# Editing a nanobody against a putative zinc ribbon domain-containing protein

Target, a putative zinc ribbon domain-containing protein: MDNTQMKFCQSCAMPLESEELQGTNADGSRNGDYCHYCFVNGNFAKEETMEEMIESCVPFVSKGNPWPDEETARKSMLELFPQLKRWKK

Starting nanobody, numbered sequentially along the chain: QVQLVESGGGLVQAGGSLRLSCAASGFAIYSFAYAWFRRAPGKEREFVAAIEWIIGSTFYTDSVKGRFTISRDHAKNTVSLQMNSLRPEDTAVYYCATNIPRSPDDYWGQGTRVTVSA

Backbone model:
Amino acid sequence: MDNTQMKFCQSCAMPLESEELQGTNADGSRNGDYCHYCFVNGNFAKEETMEEMIESCVPFVSKGNPWPDEETARKSMLELFPQLKRWKK
Amino acid sequence: QVQLVESGGGLVQAGGSLRLSCAASGFAIYSFAYAWFRRAPGKEREFVAAIEWIIGSTFYTDSVKGRFTISRDHAKNTVSLQMNSLRPEDTAVYYCATNIPRSPDDYWGQGTRVTVSA
Repeated sequence: MDNTQMKFCQSCAMPLESEELQGTNADGSRNGDYCHYCFVNGNFAKEETMEEMIESCVPFVSKGNPWPDEETARKSMLELFPQLKRWKK
Repeated sequence: QVQLVESGGGLVQAGGSLRLSCAASGFAIYSFAYAWFRRAPGKEREFVAAIEWIIGSTFYTDSVKGRFTISRDHAKNTVSLQMNSLRPEDTAVYYCATNIPRSPDDYWGQGTRVTVSA
């Protein structure tokens, strides 16, 4: 059973383990596809490209955990992010 | 809080195999990437392998390629490291680790000891 693999922000891959991490729709209800940093009041909080989002995430995940360096982190996210809802073509 | 718990370490002769396991709870259950690191006596912690949780992309340090395999199990919420053709230089405490995007916090397990005798 495929039971929770897609509980990640479909914009930045942030885990969405609690309702407080979820974004908000225009009517104030929670949006289960996006985190509260990315999706507020029915809109994405920033106009940005996928590559810009990846670059903003790199420093947080490449300081030796989990990725050994920025190049490896960037490569991993360039493989993953195109599959997220926000960035799919 | 996030807890990472490693298991599967032990004593093994060179050429043997061990399988390490890492179980996660809390936020880390759904983190998008997990890694194994190791620290040999008198040395600094070094990267061994990583797996991206969602699509399964894997990355290895050169010295373990072809011998170690990192994998994940979505149903059990675990990450494993299959270590084959073990060598004395693989002797170390092995740590499971993760980080969350947009957060400065990182998470490490307590470690599991692997000893490879000649």

All structures and changes in binding described here are computed predictions, not measurements.

## 1. What do Ile29Lys and Ser57Arg do to the starting design?

Result: The variant is far less likely to bind, by the model, so the starting design remains the reference, the best so far.

In the reference, binder Ile29 in CDR1 grazes target Glu17, and binder Ser57 in CDR2 hydrogen-bonds to target Glu79. Positive charges might seem to suit these glutamates, but the variant cannot be placed reliably, and the old contacts do not explain the loss.

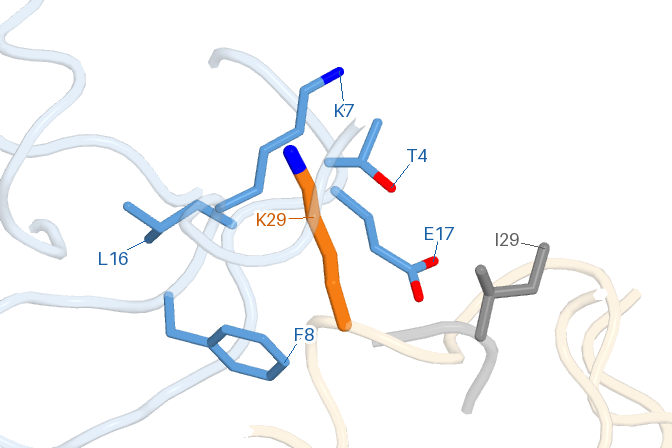
Ile29Lys laid onto the earlier design's pose near target Phe8 and Glu17, with the old side chain gray, the new one orange and target residues blue. Only one of the repeated predictions is pictured each time, with dashes for its possible hydrogen bonds; the text follows the consensus of the predictions, so the two can differ.

## 2. How do Phe32Met, Ser57Thr and Phe59Tyr fare?

Result: By the score, this variant is inferior, and the reference stands.

Binder Phe32 lies against a hydrophobic patch of target Phe8, Ala13, Val61, Met77 and Leu80, while binder Phe59 meets target Trp67, Thr72, Lys75 and Ser76. The edits remove the first ring, add a hydroxyl to the second and add a methyl at 57. Without a dependable pose, their effects cannot be traced.

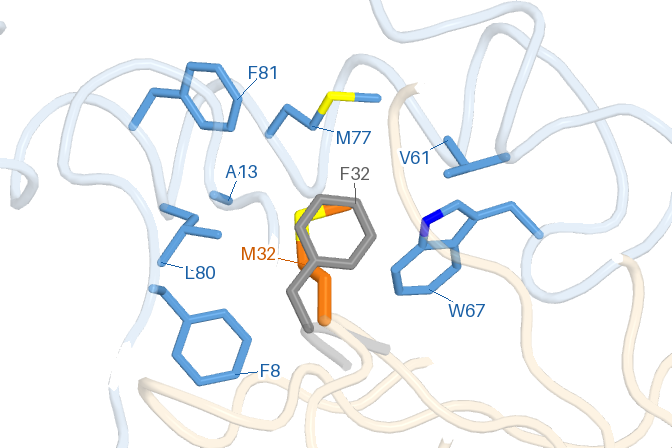
Phe32Met among target Phe8, Val61, Met77 and Leu80.

## 3. What follows from Ile55Tyr and Ala97His?

Result: The model makes binding far less likely, and both edits are dropped.

Binder Ile55 rests against Glu79 and Leu80 on a target helix, and binder Ala97 in CDR3 just reaches target Asn65. Both replacements bring larger rings, so crowding is plausible, though no trustworthy structure emerges to show it.

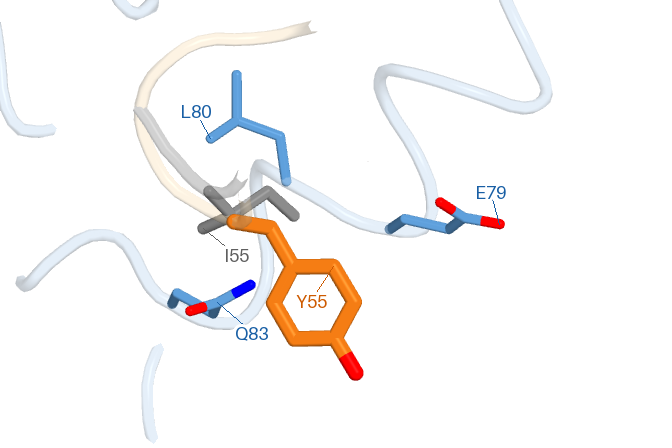
Ile55Tyr beside target Glu79, Leu80 and Gln83.

## 4. How does Phe32Trp with Ala35Phe compare?

Result: The pair is far inferior by the score and is discarded.

Binder Phe32 is already surrounded by the target's hydrophobic patch, and the small binder Ala35 sits against target Pro66. These sites may lack room for extra bulk. The variant's placement is uncertain, and either edit could be responsible.

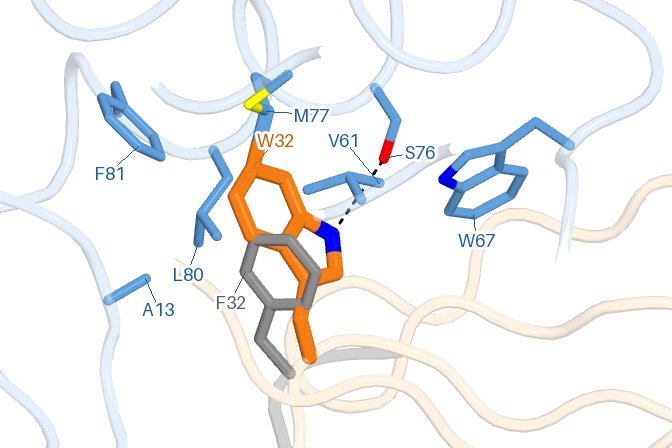
Phe32Trp among target Val61, Trp67, Met77 and Leu80.

## 5. What happens with Tyr34Asp, Ser57Gly and Asp106Asn?

Result: Binding is far less likely, by the model, leaving the reference unchanged.

Glycine removes the binder hydroxyl that bonds to target Glu79. Asparagine neutralizes binder Asp106, a hydrogen-bond partner of target Asn65. Binder Tyr34 only skims target Pro66, so a charge there might instead disturb the nanobody's own fold. No reliable pose is available to distinguish these possibilities.

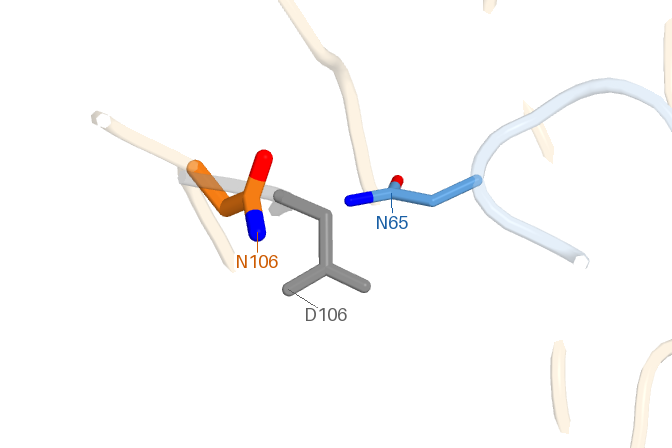
Asp106Asn next to target Asn65.

## 6. What is the effect of Tyr30Arg and Phe59Arg?

Result: The variant is inferior by the score, and neither arginine is kept.

Binder Tyr30 lies against target Phe8 and Glu17, whereas arginine contacts target Met6 and forms a salt bridge with Glu17. At binder position 59, arginine still meets target Trp67 and Thr72 but loses Lys75 and Ser76. The salt bridge may not repay the loss of aromatic packing at both sites.

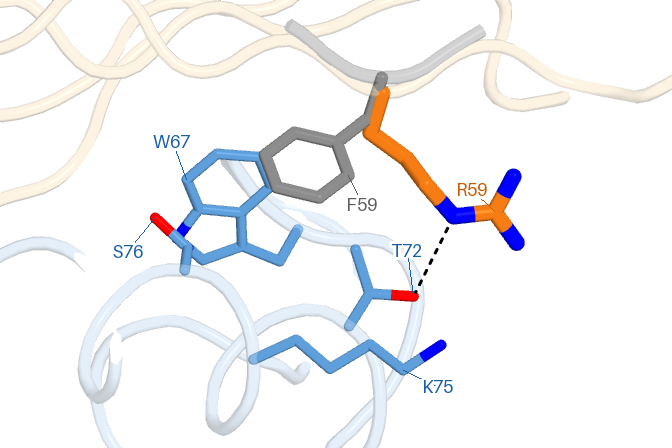
Phe59Arg beside target Trp67, Thr72, Lys75 and Ser76.

## 7. How do Ser57Thr and Pro101Met fare?

Result: This variant is more likely to bind, by the model, and becomes the reference.

Binder Thr57 preserves the hydrogen bond to target Glu79. In CDR3, Pro101 only brushes the target, while methionine settles against target Met14 and Cys57. Elsewhere, binder Asn99 loses its packing with target Asn65, as does binder Arg102 with target Cys12. The flexible, nonpolar methionine plausibly supplies the gain, although it is not tested alone.

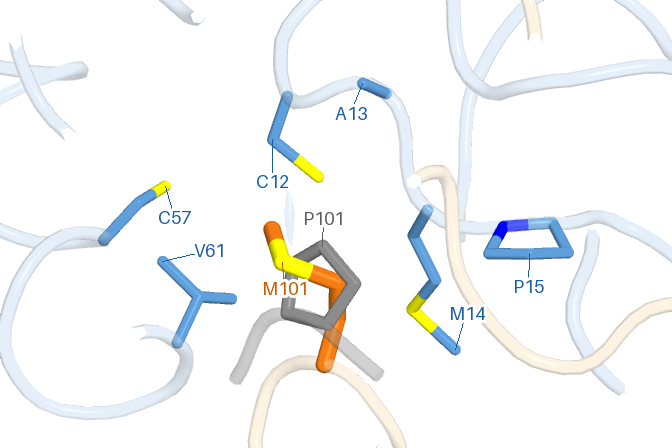
Pro101Met near target Ala13, Met14, Cys57 and Val61.

## 8. What do Ala33Met and Phe59Leu change?

Result: By the score, the variant is far inferior and is set aside.

Binder Ala33 fits against target Pro66 and Trp67, but methionine meets Pro68 instead. Binder Leu59 keeps target Thr72 and gains Pro68, while losing Trp67, Lys75 and Ser76. The pose shifts, moving binder Ala35 from target Pro66 to Trp67. A new salt bridge between binder Asp106 and target Lys63 apparently cannot offset the altered fit around this loop.

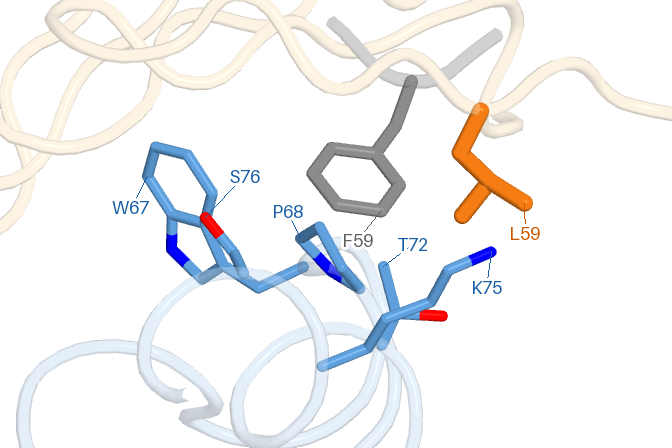
Phe59Leu near target Trp67, Pro68 and Thr72.

## 9. What follows from Ser31Gly, Ile54Leu and Ser103Glu?

Result: The combination is superior by the score, and all three edits enter the reference.

Binder Gly31 gives up faint contacts with target Phe8 and Pro15. Binder Leu54 retains target Phe8 and Leu80, and binder Glu103, like serine, hardly reaches target Phe60.

Nearby, binder Tyr30, Phe32 and Asn99 gain packing with target Pro15, Trp67 and Asn65 respectively, while binder Glu52 loses target Leu80. The benefit may come from the loops resettling, but no single edit can be credited.

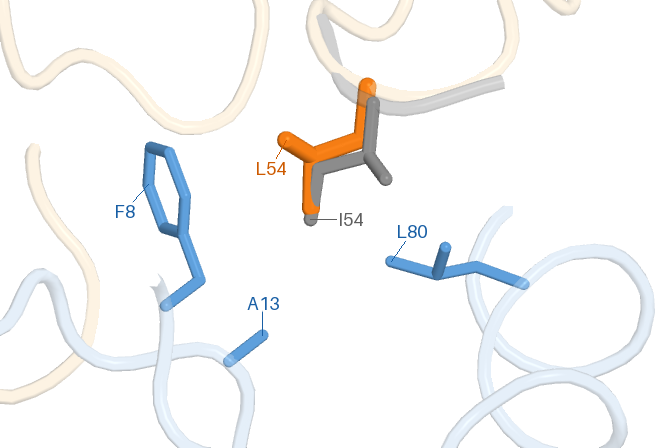
Ile54Leu beside target Phe8, Ala13 and Leu80.

## 10. How do Ile55Ser, Ala97Thr and Asp106Ile compare?

Result: The model finds this variant far less likely to bind, so the reference holds.

Binder Ile55 covers target Glu79, Leu80 and Gln83, whereas the short, polar serine makes no lasting contact. Neither does binder Thr97. Binder Ile106 cannot make aspartate's hydrogen bond to target Asn65, and binder Trp108 also loses that residue. Giving up contacts on both helix and loop probably explains the drop.

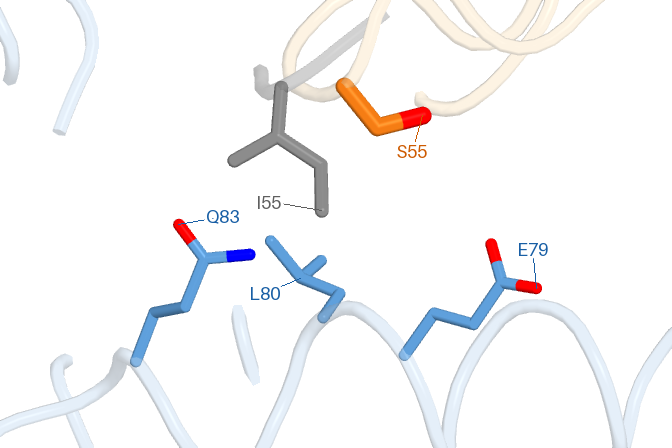
Ile55Ser beside target Glu79, Leu80 and Gln83.

## 11. What happens with Ile55Leu and Met101Val?

Result: The pair is inferior by the score and is not carried forward.

Binder Leu55 keeps the same helix contacts. Binder Met101 by now spans target Ala13, Met14, Cys57, Phe60 and Val61, and the shorter valine misses the last two. Binder Arg102 also loses target Phe60, although binder Thr57 regains a lapsed hydrogen bond to target Glu79. Reduced reach at 101 seems the likelier cause.

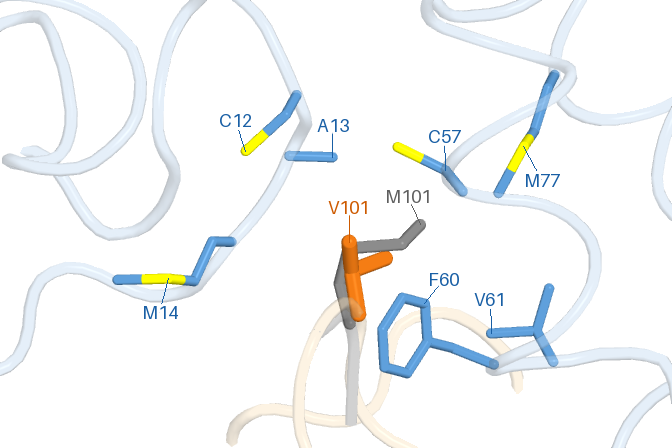
Met101Val among target Met14, Cys57, Phe60 and Val61.

## 12. What is the effect of Ala33Tyr, Phe59Met and Asn99Tyr?

Result: By the model, binding becomes far less likely, and the edits are dropped.

Binder Asn99 hydrogen-bonds to the backbone of target Phe60 and Asn65, an arrangement tyrosine is unlikely to reproduce. Binder Tyr33 may crowd target Pro66 and Trp67, and binder Met59 lacks the ring that lay against Trp67. These remain guesses, since no convincing complex is predicted.

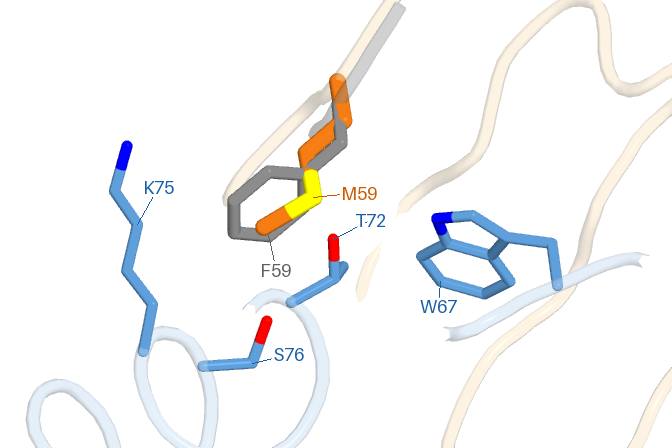
Phe59Met beside target Trp67, Thr72, Lys75 and Ser76.

## 13. What do Phe32Tyr and Asp106Ser change?

Result: The variant is more likely to bind, by the model, and is the new reference.

Binder Tyr32 keeps the ring's contacts with target Ala13, Val61, Trp67, Met77 and Leu80, and adds a hydrogen bond to Ser76. Tyrosine appears to suit a hydrophobic patch with a polar rim.

Binder Ser106 loses the hydrogen bond to target Asn65, but binder Asn99 gains one there. Binder Met101 slips off target Val61. Either edit could contribute to the gain.

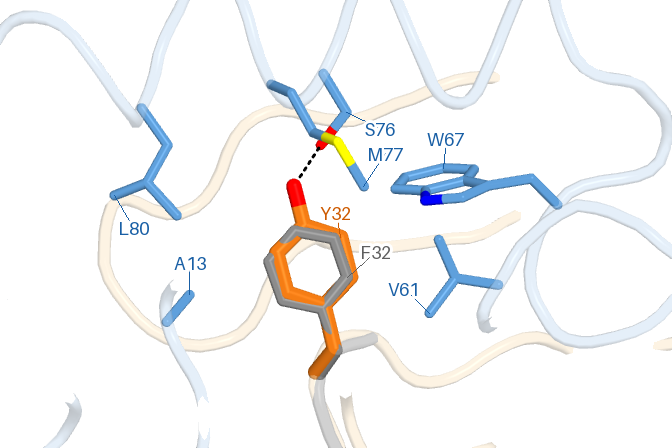
Phe32Tyr among target Val61, Trp67, Ser76 and Met77.

## 14. How do Tyr32Trp and Met101Phe fare?

Result: Together they are far inferior by the score, and the reference stays.

Binder Trp32 lacks the hydroxyl that bonds to target Ser76, and binder Phe101 puts a rigid ring where a flexible chain met target Met14 and Cys57. The binding position is left unresolved. Both variants carrying Trp32 fare very poorly, suggesting a size limit, but each includes another bulky edit.

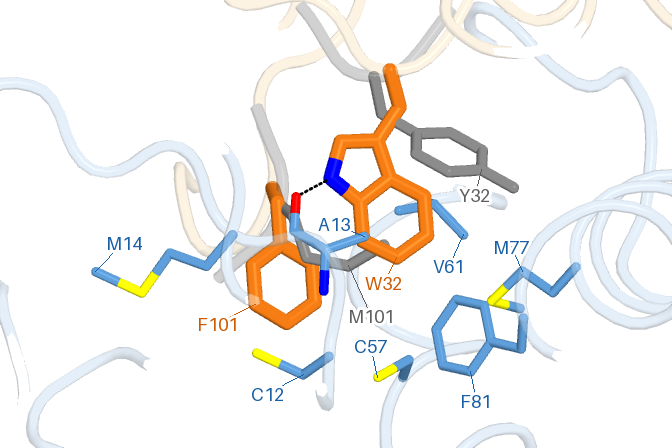
Tyr32Trp and Met101Phe near target Met14, Cys57, Val61 and Met77.

## 15. What follows from Tyr34Gln, Ala50Lys and Thr57Ser?

Result: This variant is far less likely to bind, by the model, and is discarded.

Binder Ala50 nestles against target Trp67, where a long, charged lysine may be hard to accommodate. Binder Tyr34 and Thr57 make only marginal contacts, and the starting design tolerated Ser57. Suspicion therefore falls on Lys50 or the loss of the Tyr34 ring, with no credible pose to decide between them.

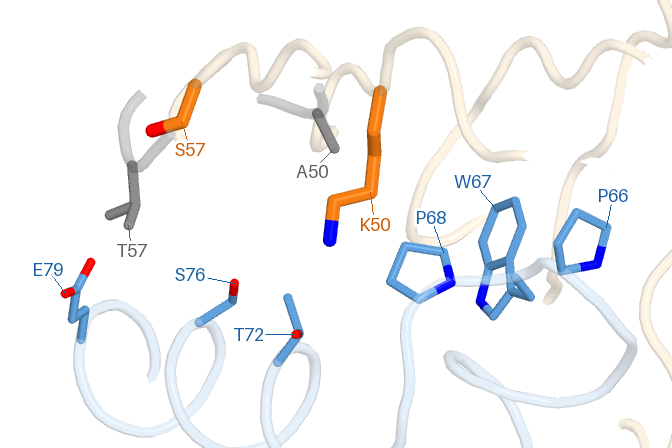
Ala50Lys and Thr57Ser near target Trp67, Pro68 and Glu79.

## 16. How does Tyr32His with Ser106Asp compare?

Result: It is inferior by the score, so Tyr32 and Ser106 remain.

Binder His32 contacts target Val61 and Pro66 and hydrogen-bonds to Trp67, but loses Ala13, Met77, Leu80 and the bond to Ser76. The smaller, more polar ring seems to cover this patch less well. Restored binder Asp106 lies against target Asn65, while binder Asn99 loses its added hydrogen bond there, so that edit may matter too.

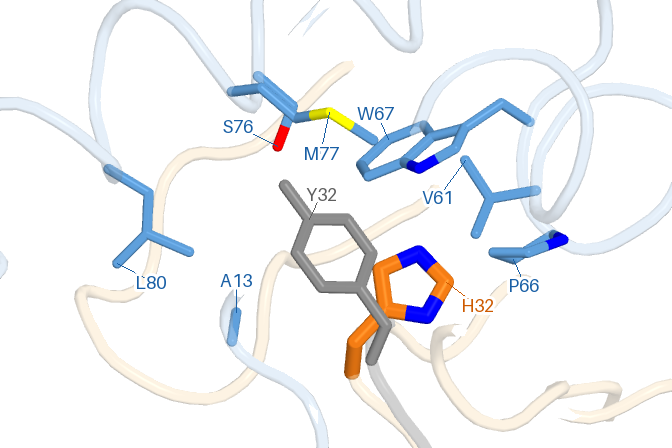
Tyr32His among target Val61, Pro66, Trp67 and Ser76.

## 17. What happens with Tyr32Ser and Asn99Leu?

Result: The model rates binding far less likely, and neither edit is kept.

Serine withdraws the binder's ring from the target's hydrophobic patch. Leucine resembles asparagine in size, but its side chain cannot hydrogen-bond to target Phe60 or Asn65. The variant finds no well-defined pose, plausibly because both anchors are removed at once.

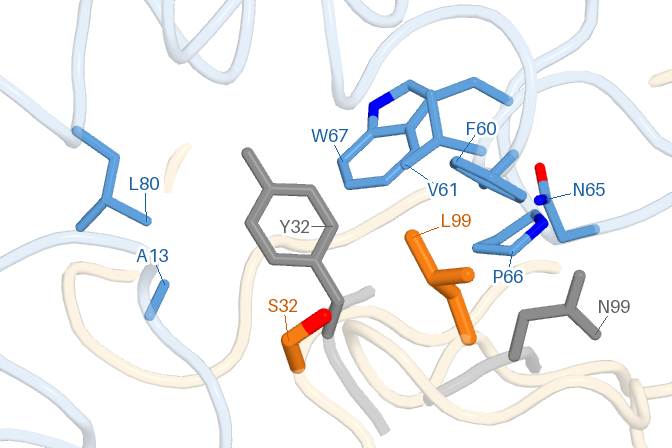
Asn99Leu and Tyr32Ser near target Phe60, Val61, Asn65 and Trp67.

## The resulting design

Variant 13 is the best overall, far superior to the start by the score, with a confidently predicted interface. It carries Ser31Gly, Phe32Tyr, Ile54Leu, Ser57Thr, Pro101Met, Ser103Glu and Asp106Ser.

Final sequence: QVQLVESGGGLVQAGGSLRLSCAASGFAIYGYAYAWFRRAPGKEREFVAAIEWLIGTTFYTDSVKGRFTISRDHAKNTVSLQMNSLRPEDTAVYYCATNIMREPDSYWGQGTRVTVSA

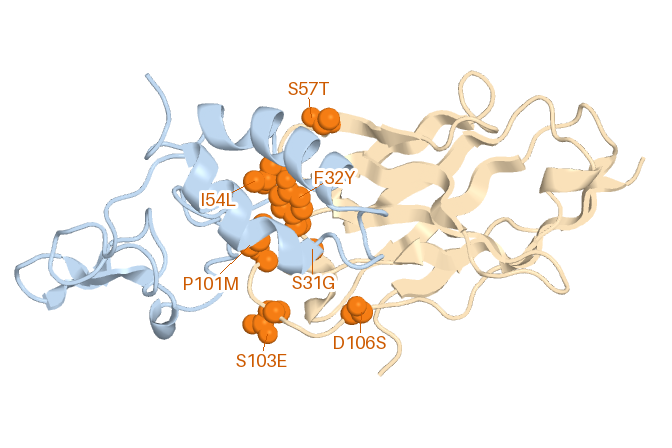
The whole final complex, with the target pale blue, the binder pale orange and side chains that differ from the start as orange spheres.

## What this target wants from a binder

Because the edits come in groups, preferences at single positions are inferences. The predictions favor tyrosine at binder position 32, covering target Val61, Trp67, Met77 and Leu80 while bonding to Ser76. They also favor a long, flexible, nonpolar chain at binder position 101, reaching target Met14, Cys57 and Phe60.

Along the target helix bearing Leu80, the favored binder has aliphatic residues at 54 and 55 and phenylalanine at 59. Facing target Pro66 and Trp67, it keeps small alanines at 33, 35 and 50. Binder Asn99 supplies hydrogen bonds to target Phe60 and Asn65.

The predictions argue against enlarging those alanines, replacing Phe59 or Asn99, shortening residue 55 or 101, and putting tryptophan or a small polar residue at 32. Added positive charge near the target's glutamates brings no net predicted benefit in the combinations tried.